Student: The target is a Streptomyces HicB family antitoxin, from a type II toxin-antitoxin system: MNTNTDWAFRVFEPHGSEGWRPYGDPDRWVGSITAADTEEGARHAIGRIVADLMTEWERTGLHHAMHVRVFLWHDEEGDTTDADFVVEVRPRSDFDTA

The starting nanobody, numbered sequentially along its chain, is: QVQLQESGGGLVQPGGSLRLSCAASGSDFSGFDLGWYRQDPGKGRELVALIDPYFITLYAGSVKGRFTISRDNAKNTVYLEMSSLKPEDTAVYYCNAERRRPGSEPQDFWGQGTQVTVSS

The predicted pose of the binder on its target:
Amino acid sequence: MNTNTDWAFRVFEPHGSEGWRPYGDPDRWVGSITAADTEEGARHAIGRIVADLMTEWERTGLHHAMHVRVFLWHDEEGDTTDADFVVEVRPRSDFDTA
Amino acid sequence: QVQLQESGGGLVQPGGSLRLSCAASGSDFSGFDLGWYRQDPGKGRELVALIDPYFITLYAGSVKGRFTISRDNAKNTVYLEMSSLKPEDTAVYYCNAERRRPGSEPQDFWGQGTQVTVSS
């Protein structure tokens, strides 16, 4: 029997010189995904969130310009300093592709 | 045959910095997920950071803001820039390359590991 958990998440975008704010509609890019209570389960949840972001950006032509962080918490959302995982999607640059 | 070779480990004081490198040979890794895992004595191997072919990065929360993963596909190399190092970062660090294929088992390749020791 697999043990599952809710992987809570919230997506943030840059705000100001060093700050971050909730990305887009604050009620849309937040929630939870039920998956195995393991690292592999967390990666699965992240994959679904990122796929949804990429789909939205592809339809709007913005994916190469978007910069977001996805914070993931075991069970329920907490402070960003307590996140179990952080995913960063950032614009590609000549330095990154060299 | 695929080979991964880590370098850049060593002994460093708390608050210090290290840069780990993993040079790959035997295949082009531009289509692989590349990553760093670490293993403490008495614990299982845990994920530290991943970077996919689209340069999307994933970090364990414990290293957020302190570690940066990057890749240089022209050099077939993945890096881990480690800063603000803490004693709890002491571990053997392993390079990993994973390729997903539709309908088949993923391919995993591992380096031999490099020791990072953070101690005063």
């Amino acid at each position: 029997m697999n043990t599952n958990t809710d992987w809570a998440f919230r997506v943030f975008e840059p705000h100001g010189s060093e700050g971050w704010r909730p990305y887009g509609d604050p009620d849309r890019w937040v929630g939870s995904i039920t998956a195995a209570d393991t690292e592999e389960g967390a990666r699965h949840a992240i994959g679904r969130i990122v796929a949804d972001l990429m789909t939205e950006w592809e339809r709007t032509g913005l994916h190469h310009a978007m910069h977001v962080r996805v914070f993931l918490w075991h069970d329920e959302e907490g402070d960003t300093t307590d996140a179990d995982f952080v995913v960063e999607v950032r614009p590609r640059s000549d330095f990154d592709t060299a | 045959q695929v080979q991964l070779q880590e370098s850049g480990g060593g002994l460093v004081q708390p608050g210090g910095s290290l840069r780990l490198s993993c040079a790959a040979s035997g295949s082009d890794f531009s289509g692989f997920d590349l990553g760093w895992y670490r293993q403490d004595p008495g614990k299982g191997r845990e994920l530290v950071a991943l970077i996919d072919p689209y340069f999307i990065t994933l970090y364990a929360g414990s290293v957020k803001g302190r570690f940066t993963i990057s890749r240089d596909n022209a050099k077939n190399t993945v890096y881990l820039e480690m800063s603000s190092l803490k004693p709890e970062d002491t571990a053997v660090y392993y390079c990993n390359a994973e390729r997903r294929r539709p309908g088949s088992e993923p391919q995993d390749f591992w380096g031999q590991g490099t020791q990072v020791t953070v101690s005063s």

Where do they meet?

Tutor: The binder's CDR2 runs alongside a target strand, with backbone hydrogen bonds from binder Thr57, Tyr59 and framework Gly61 to target Glu88, Val86 and Asp84. Binder Ile56 and Leu58 rest on hydrophobic side chains from that strand and a neighbouring helix. On the helix, target Arg43 touches binder Leu50 and forms a salt bridge with CDR3's Glu98. All the structures and outcomes here are a model's predictions, plausible but unverified by experiment.

Student: Should I prioritize a first trial with F55I and L58M, both in CDR2?

Tutor: Yes, predicted binding rises. Phe55 touches only target Arg92, whereas Ile55 lies against target Met54, Val89 and Arg90 and makes a backbone hydrogen bond with Arg90. The flexible Met58 keeps leucine's contacts with target Ile46, Phe85 and Val87 and also reaches Arg43. Nearby, binder Tyr54 gains a hydrogen bond to target Arg92, and Ile56 trades target Val89 for Val50. Either substitution could be responsible, and both enter the baseline, our best design so far.

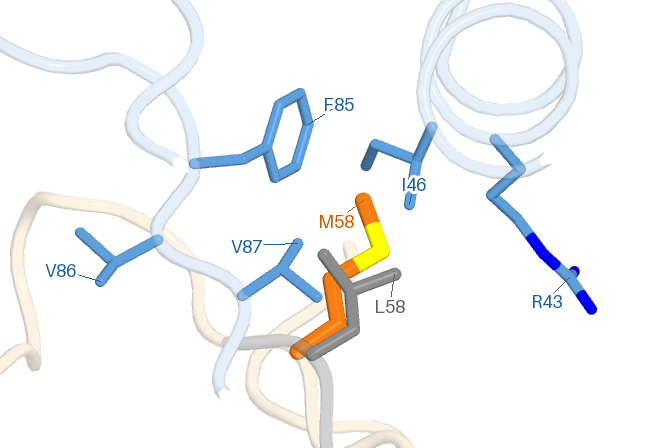
L58M near target Arg43, Ile46, Phe85 and Val87, with the old side chain gray, the new one orange and target residues blue. These views use one predicted model apiece and draw its polar contacts as dashes; the discussion ignores those that don't recur across predictions.

Student: With L50F, I55V, T57A and M58F, is the binder tighter or looser than the baseline?

Tutor: Far looser, by prediction, with no reliable placement on the target. Leu50 and Met58 both touch target Arg43 in the baseline, so two rigid rings might crowd it, but the smaller residues at 55 and 57 could also be to blame.

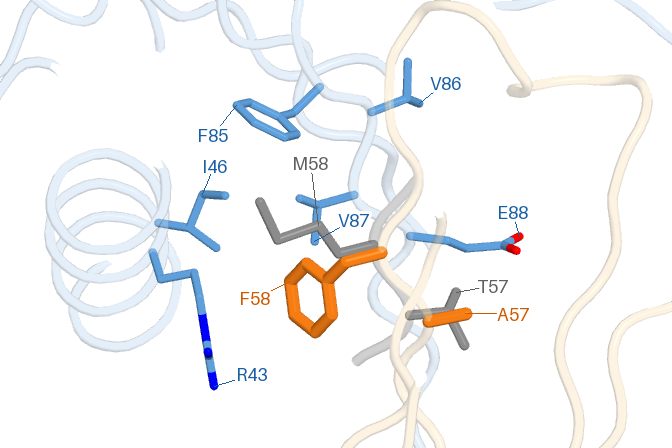
M58F and T57A overlaid on the baseline pose, near target Arg43, Phe85, Val87 and Glu88.

Student: What affinity change is expected from F32M, I55D, R100I and G103R?

Tutor: A predicted decrease. Asp55 loses all of isoleucine's contacts, plausibly because a carboxylate suits target Met54 and Val89 poorly. In CDR3, Ile100 gives up arginine's salt bridge with target Glu40, along with its uneasy closeness to Arg43. Binder positions 32 and 103 make no lasting contact before or after.

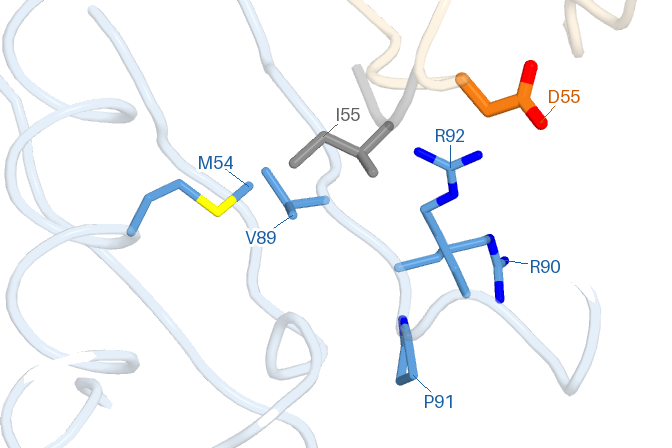
I55D near target Met54, Val89 and Arg90.

Student: What is the expected outcome of I55G alone?

Tutor: Probably much weaker binding, as the model cannot settle on a complex. Glycine removes the side chain touching target Met54 and Val89 and loosens the backbone, and this baseline seems to rely on that packing or stiffness.

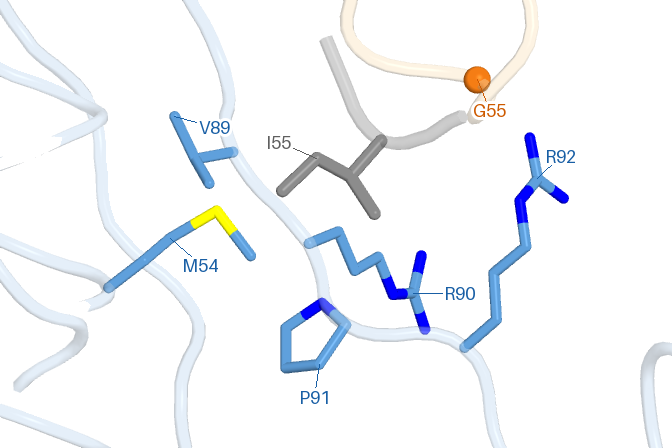
I55G overlaid on the baseline pose, near target Met54, Val89 and Arg90.

Student: Do L50G, I56Y, T57F and E98I make a better binder?

Tutor: No, a far worse one in the prediction, with no dependable bound arrangement. The substitutions remove the leucine and the glutamate that meet target Arg43, and put large rings beside target Val50 and Glu88. Their separate costs are unknown.

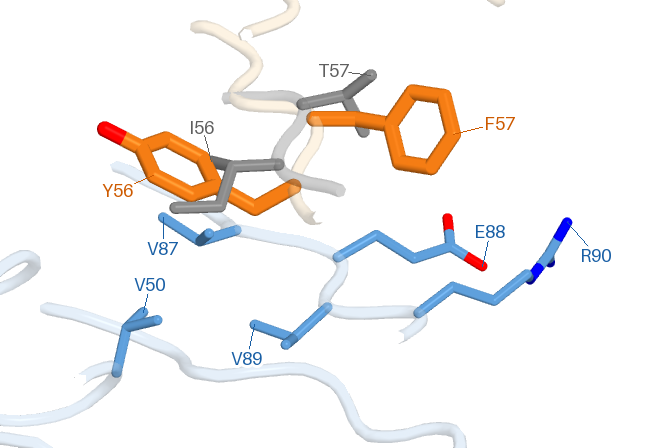
I56Y and T57F near target Val50, Val87, Glu88 and Val89.

Student: Is the interaction likely to be reinforced by Y59E?

Tutor: No, likely undermined, according to the model. Glu59 keeps the backbone hydrogen bond with target Val86, though binder Tyr54 loses its bond to Arg92. The contacts offer little explanation; perhaps the added charge is unwelcome beside a strand bearing target Asp84 and Glu88.

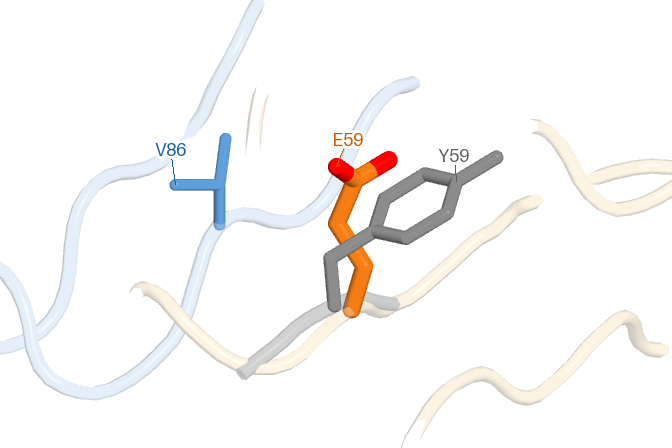
Y59E beside target Val86.

Student: Does I56R deserve priority?

Tutor: No, predicted binding falls sharply and the binder's position becomes uncertain. Ile56 sits against target Val50, in a hydrophobic patch. A long, charged arginine would probably struggle to fit there and stay hydrated.

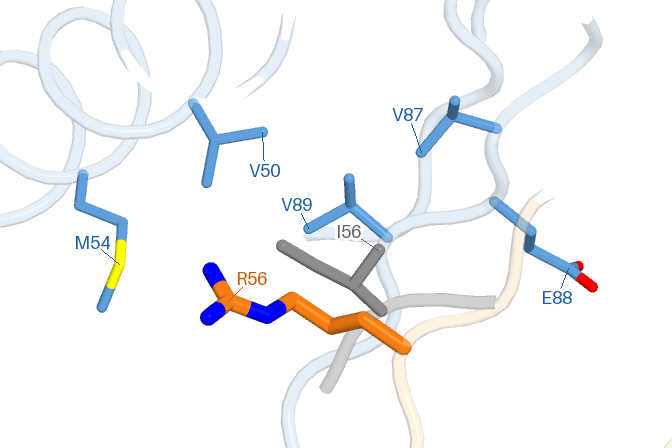
I56R overlaid on the baseline pose, near target Val50, Met54 and Val89.

Student: Is the R100H variant tighter or looser?

Tutor: Neither; its predicted affinity roughly matches the baseline, which stays. Arg100 is attracted to target Glu40 but sits near the like-charged Arg43, and histidine engages neither. The two effects may cancel, or both may be small.

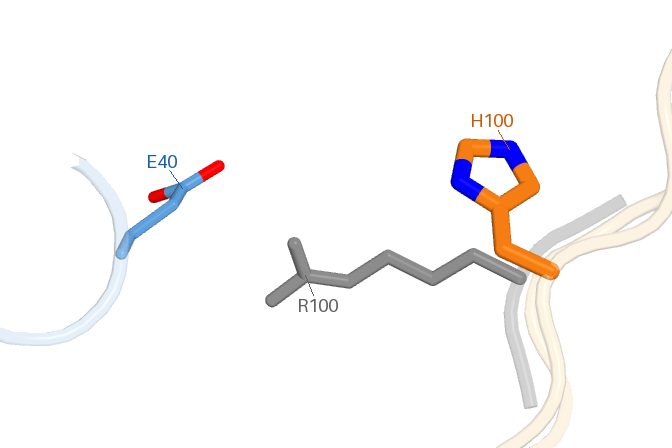
R100H near target Glu40.

Student: How is affinity expected to change with P53H, Y54L, I55P and Y59N?

Tutor: A large decrease is predicted, with no trustworthy complex. Binder Pro53 only grazes target Arg92, but moving a proline from 53 to 55 could reshape the CDR2 turn. Proline also lacks the amide hydrogen that Ile55 may use to bond with target Arg90. No single cause is isolated.

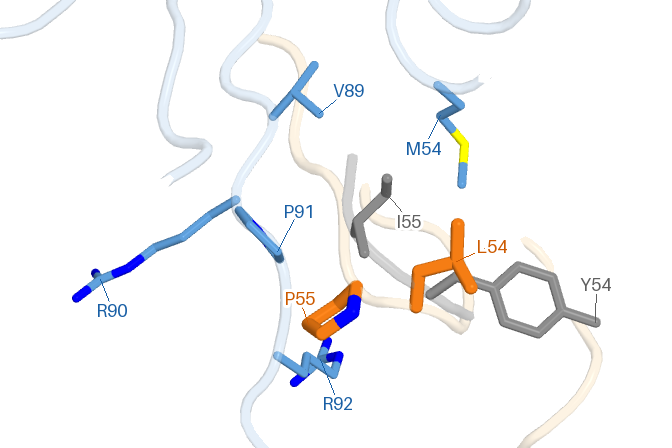
I55P and Y54L overlaid on the baseline pose, near target Val89, Arg90 and Arg92.

Student: What outcome should I expect from T57E?

Tutor: Probably improved binding, the model says. Glu57 retains threonine's backbone hydrogen bond with target Glu88, and its longer, acidic side chain adds a salt bridge with target Arg90, the likely source of the gain. Binder Lys64 also leaves target Phe71 and pairs with Glu88, though close to the positive Arg69. T57E joins the baseline.

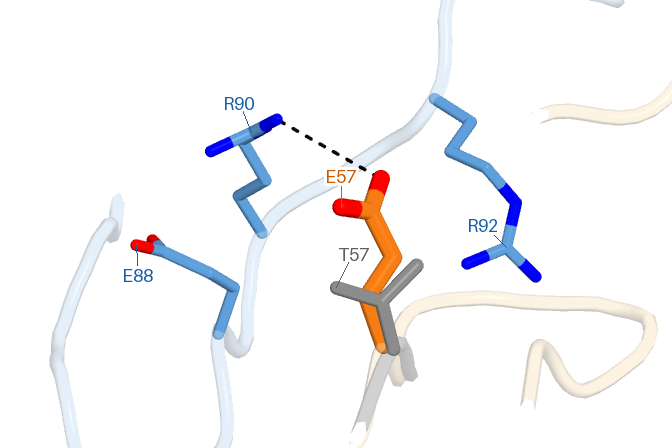
T57E near target Glu88, Arg90 and Arg92.

Student: Would L50F, D52Y, Y54K and Y59F improve the binder?

Tutor: No, it is predicted to be much worse, without a convincing fit. Binder Asp52 forms a salt bridge with target Arg92, and Tyr54 hydrogen-bonds to that same arginine. Removing the acid while adding a lysine could turn attraction into repulsion, though the two phenylalanines may contribute.

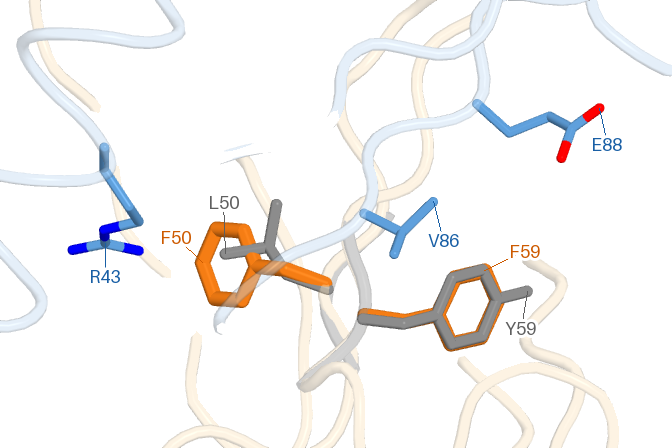
Y59F and L50F near target Arg43, Val86 and Glu88.

Student: Are L50I, D52E, I55M and M58K likely to strengthen the interaction?

Tutor: No, they are expected to weaken it severely, and no binding mode stands out. The first three substitutions keep similar chemistry while changing shape. Lys58 is my main suspect, since it puts a positive charge where methionine touches target Phe85, Val87 and the positive Arg43.

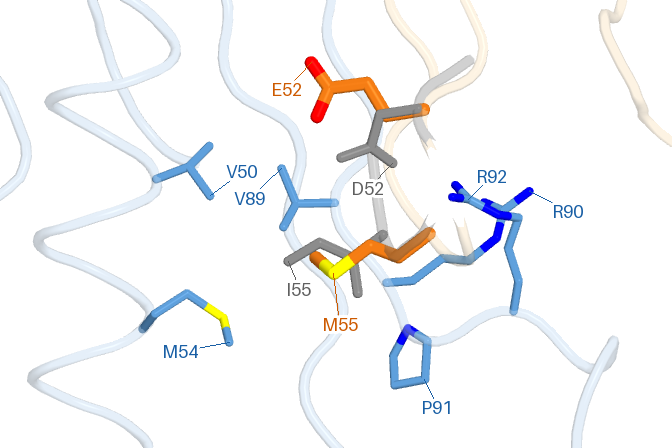
I55M and D52E overlaid on the baseline pose, near target Met54, Val89 and Arg92.

Student: Should I prioritize I55D with I56L?

Tutor: No, predicted binding drops steeply. Leu56 extends isoleucine's contact with target Val50 to include Val87 and Val89. But Asp55 gives up the packing and the backbone bond to target Arg90, merely brushing the acidic Glu88, and binder Leu50 loses touch with target Arg43.

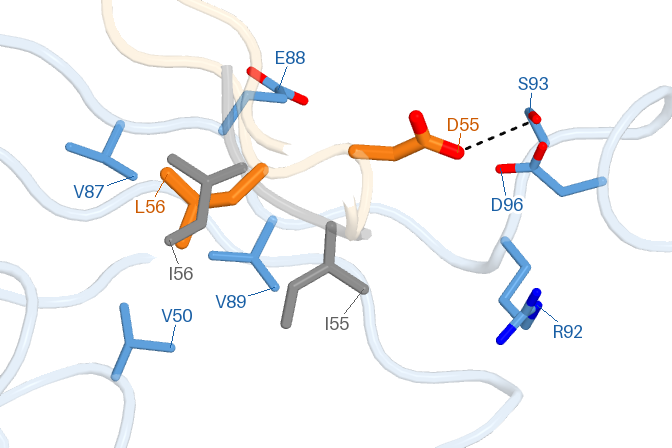
I55D and I56L near target Val50, Val87, Glu88 and Val89.

Student: Is I55D by itself tighter or looser than the baseline?

Tutor: Much looser in the model. Asp55 holds no lasting contact, binder Ile56 slides from target Val50 to Val89, and binder Lys64 loses its salt bridge with Glu88. Aspartate alone thus suffices for a loss like the previous trial's, so Leu56 need not be at fault.

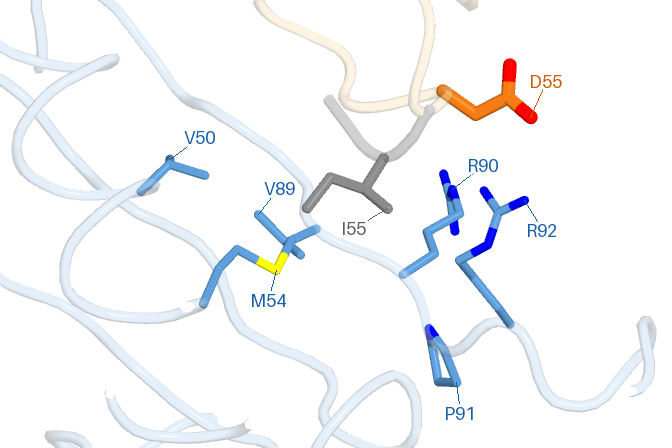
I55D near target Val50, Met54, Val89 and Arg90.

Student: What is the expected affinity change for Y54L with I56R?

Tutor: A large predicted decrease, with the placement unresolved. Arginine again replaces the isoleucine facing target Val50, which was damaging enough alone. That leaves us unable to judge Leu54, which replaces the tyrosine bonded to target Arg92.

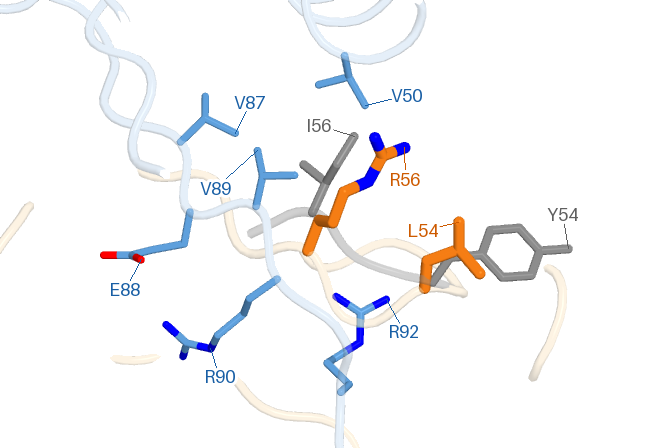
I56R and Y54L overlaid on the baseline pose, near target Val50, Val89 and Arg92.

Student: And the expected outcome of Y54Q with I55G?

Tutor: Probably diminished binding. The model does place this variant, but neither new residue keeps a target contact, so the bonds from these positions to Arg92 and Arg90 disappear along with isoleucine's packing. Binder Ile56 shifts from target Val50 to Met54, and Lys64 parts from target Glu88.

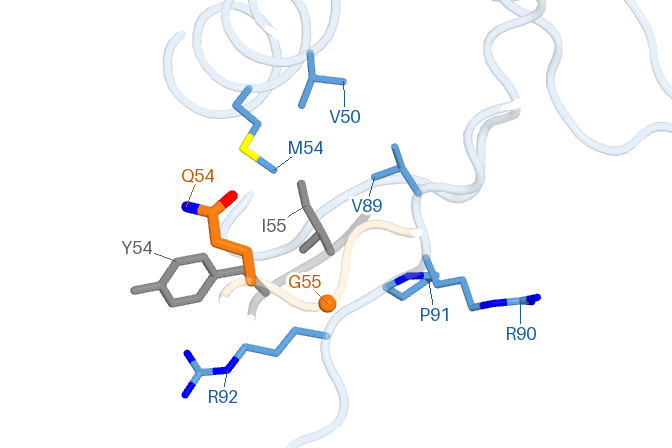
I55G and Y54Q near target Met54, Val89, Arg90 and Arg92.

Student: Do Y54L, I55G, R100I and R101D make it a better binder?

Tutor: Yes, they are predicted to, and all four enter the baseline. Leu54 only skims target Ser93 and Asp94, and Gly55, Ile100 and Asp101 make no lasting contact. However, binder Glu57 now nestles against target Glu88 and Arg90, and Met58 regains target Ile46. Arg100's repulsion with target Arg43 is also gone.

Student: How does that square with the other Gly55 trials?

Tutor: The contacts don't fully explain it. Glycine may let this version of the turn settle against the strand, and a less positive CDR3 may suit an arginine-rich site. Yet R100H alone made little difference, so the credit belongs to the combination.

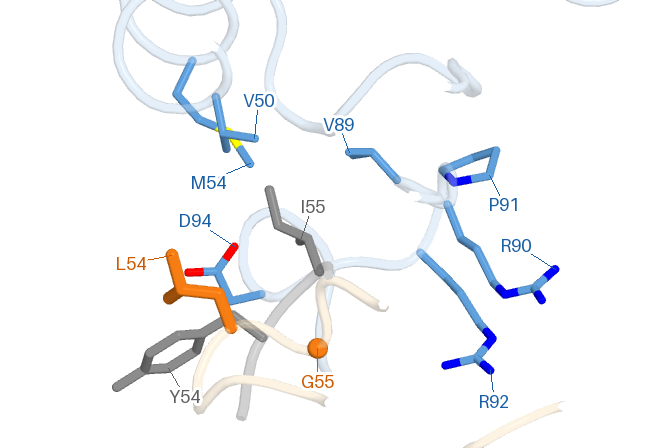
I55G and Y54L near target Val89, Arg90, Arg92 and Asp94.

Student: Is E57L likely to reinforce the interaction?

Tutor: No, the prediction has it badly undermined. Leu57 keeps both the backbone bond and the packing with target Glu88, but loses the salt bridge and packing with Arg90. Together with T57E, this suggests that the acid's hold on Arg90 matters.

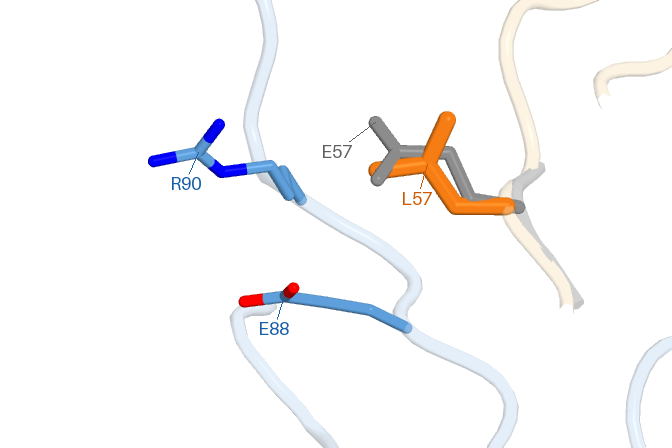
E57L near target Glu88 and Arg90.

Student: Would you prioritize L50Y, I56F, E57I and Y59H?

Tutor: No, computed binding falls a long way, with no credible bound arrangement. Ile57 cannot form the salt bridge with target Arg90, while rings at 50 and 56 may crowd target Arg43 and Val89. His59's share is unknown.

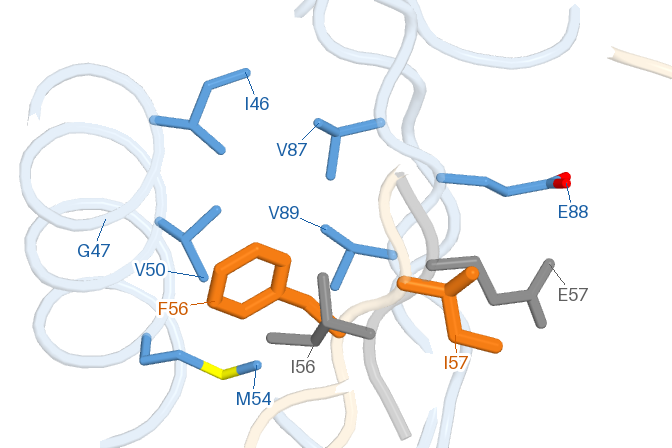
I56F and E57I near target Val50, Met54, Glu88 and Val89.

Student: Which design is best overall?

Tutor: The one carrying Y54L, F55G, T57E, L58M, R100I and R101D. It is predicted to bind far better than the starting nanobody, with a confidently modelled interface.

Its sequence is: QVQLQESGGGLVQPGGSLRLSCAASGSDFSGFDLGWYRQDPGKGRELVALIDPLGIEMYAGSVKGRFTISRDNAKNTVYLEMSSLKPEDTAVYYCNAERIDPGSEPQDFWGQGTQVTVSS

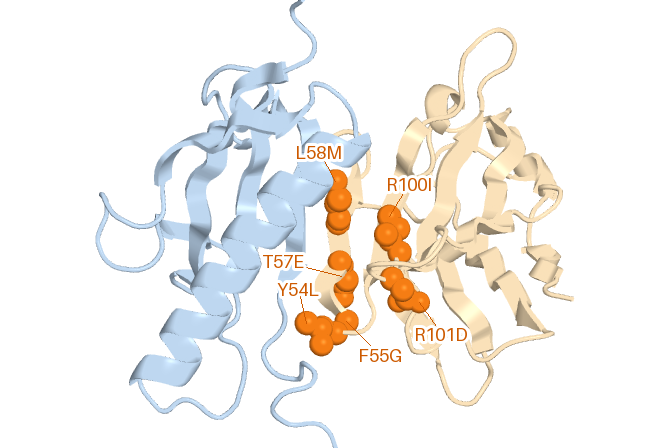
The final complex, with the target pale blue, the binder pale orange and side chains that differ from the start as orange spheres.

Student: So what does this target want from a binder?

Tutor: The predictions favor backbone pairing from binder positions 57, 59 and 61 to target Glu88, Val86 and Asp84, with alternating side chain chemistry along CDR2. Position 56 suits an aliphatic residue against target Val89, 57 a glutamate reaching Arg90, and 58 a hydrophobic chain such as methionine against Ile46, Phe85 and Val87. Around the helix, the best design meets target Arg43 with Leu50 and the acids Asp33 and Glu98, and target Glu39 with framework Tyr37 and Leu47.

The predictions argue against aspartate at binder position 55, arginine at 56, leucine at 57 and glutamate at 59. Aromatic rings at 50 and 56 to 58, or lysine at 58, also look risky, though they appear only in combinations. Position 55 depends on context: the model favors keeping isoleucine over switching to glycine, except when glycine comes with Leu54, Ile100 and Asp101 in the Glu57 design.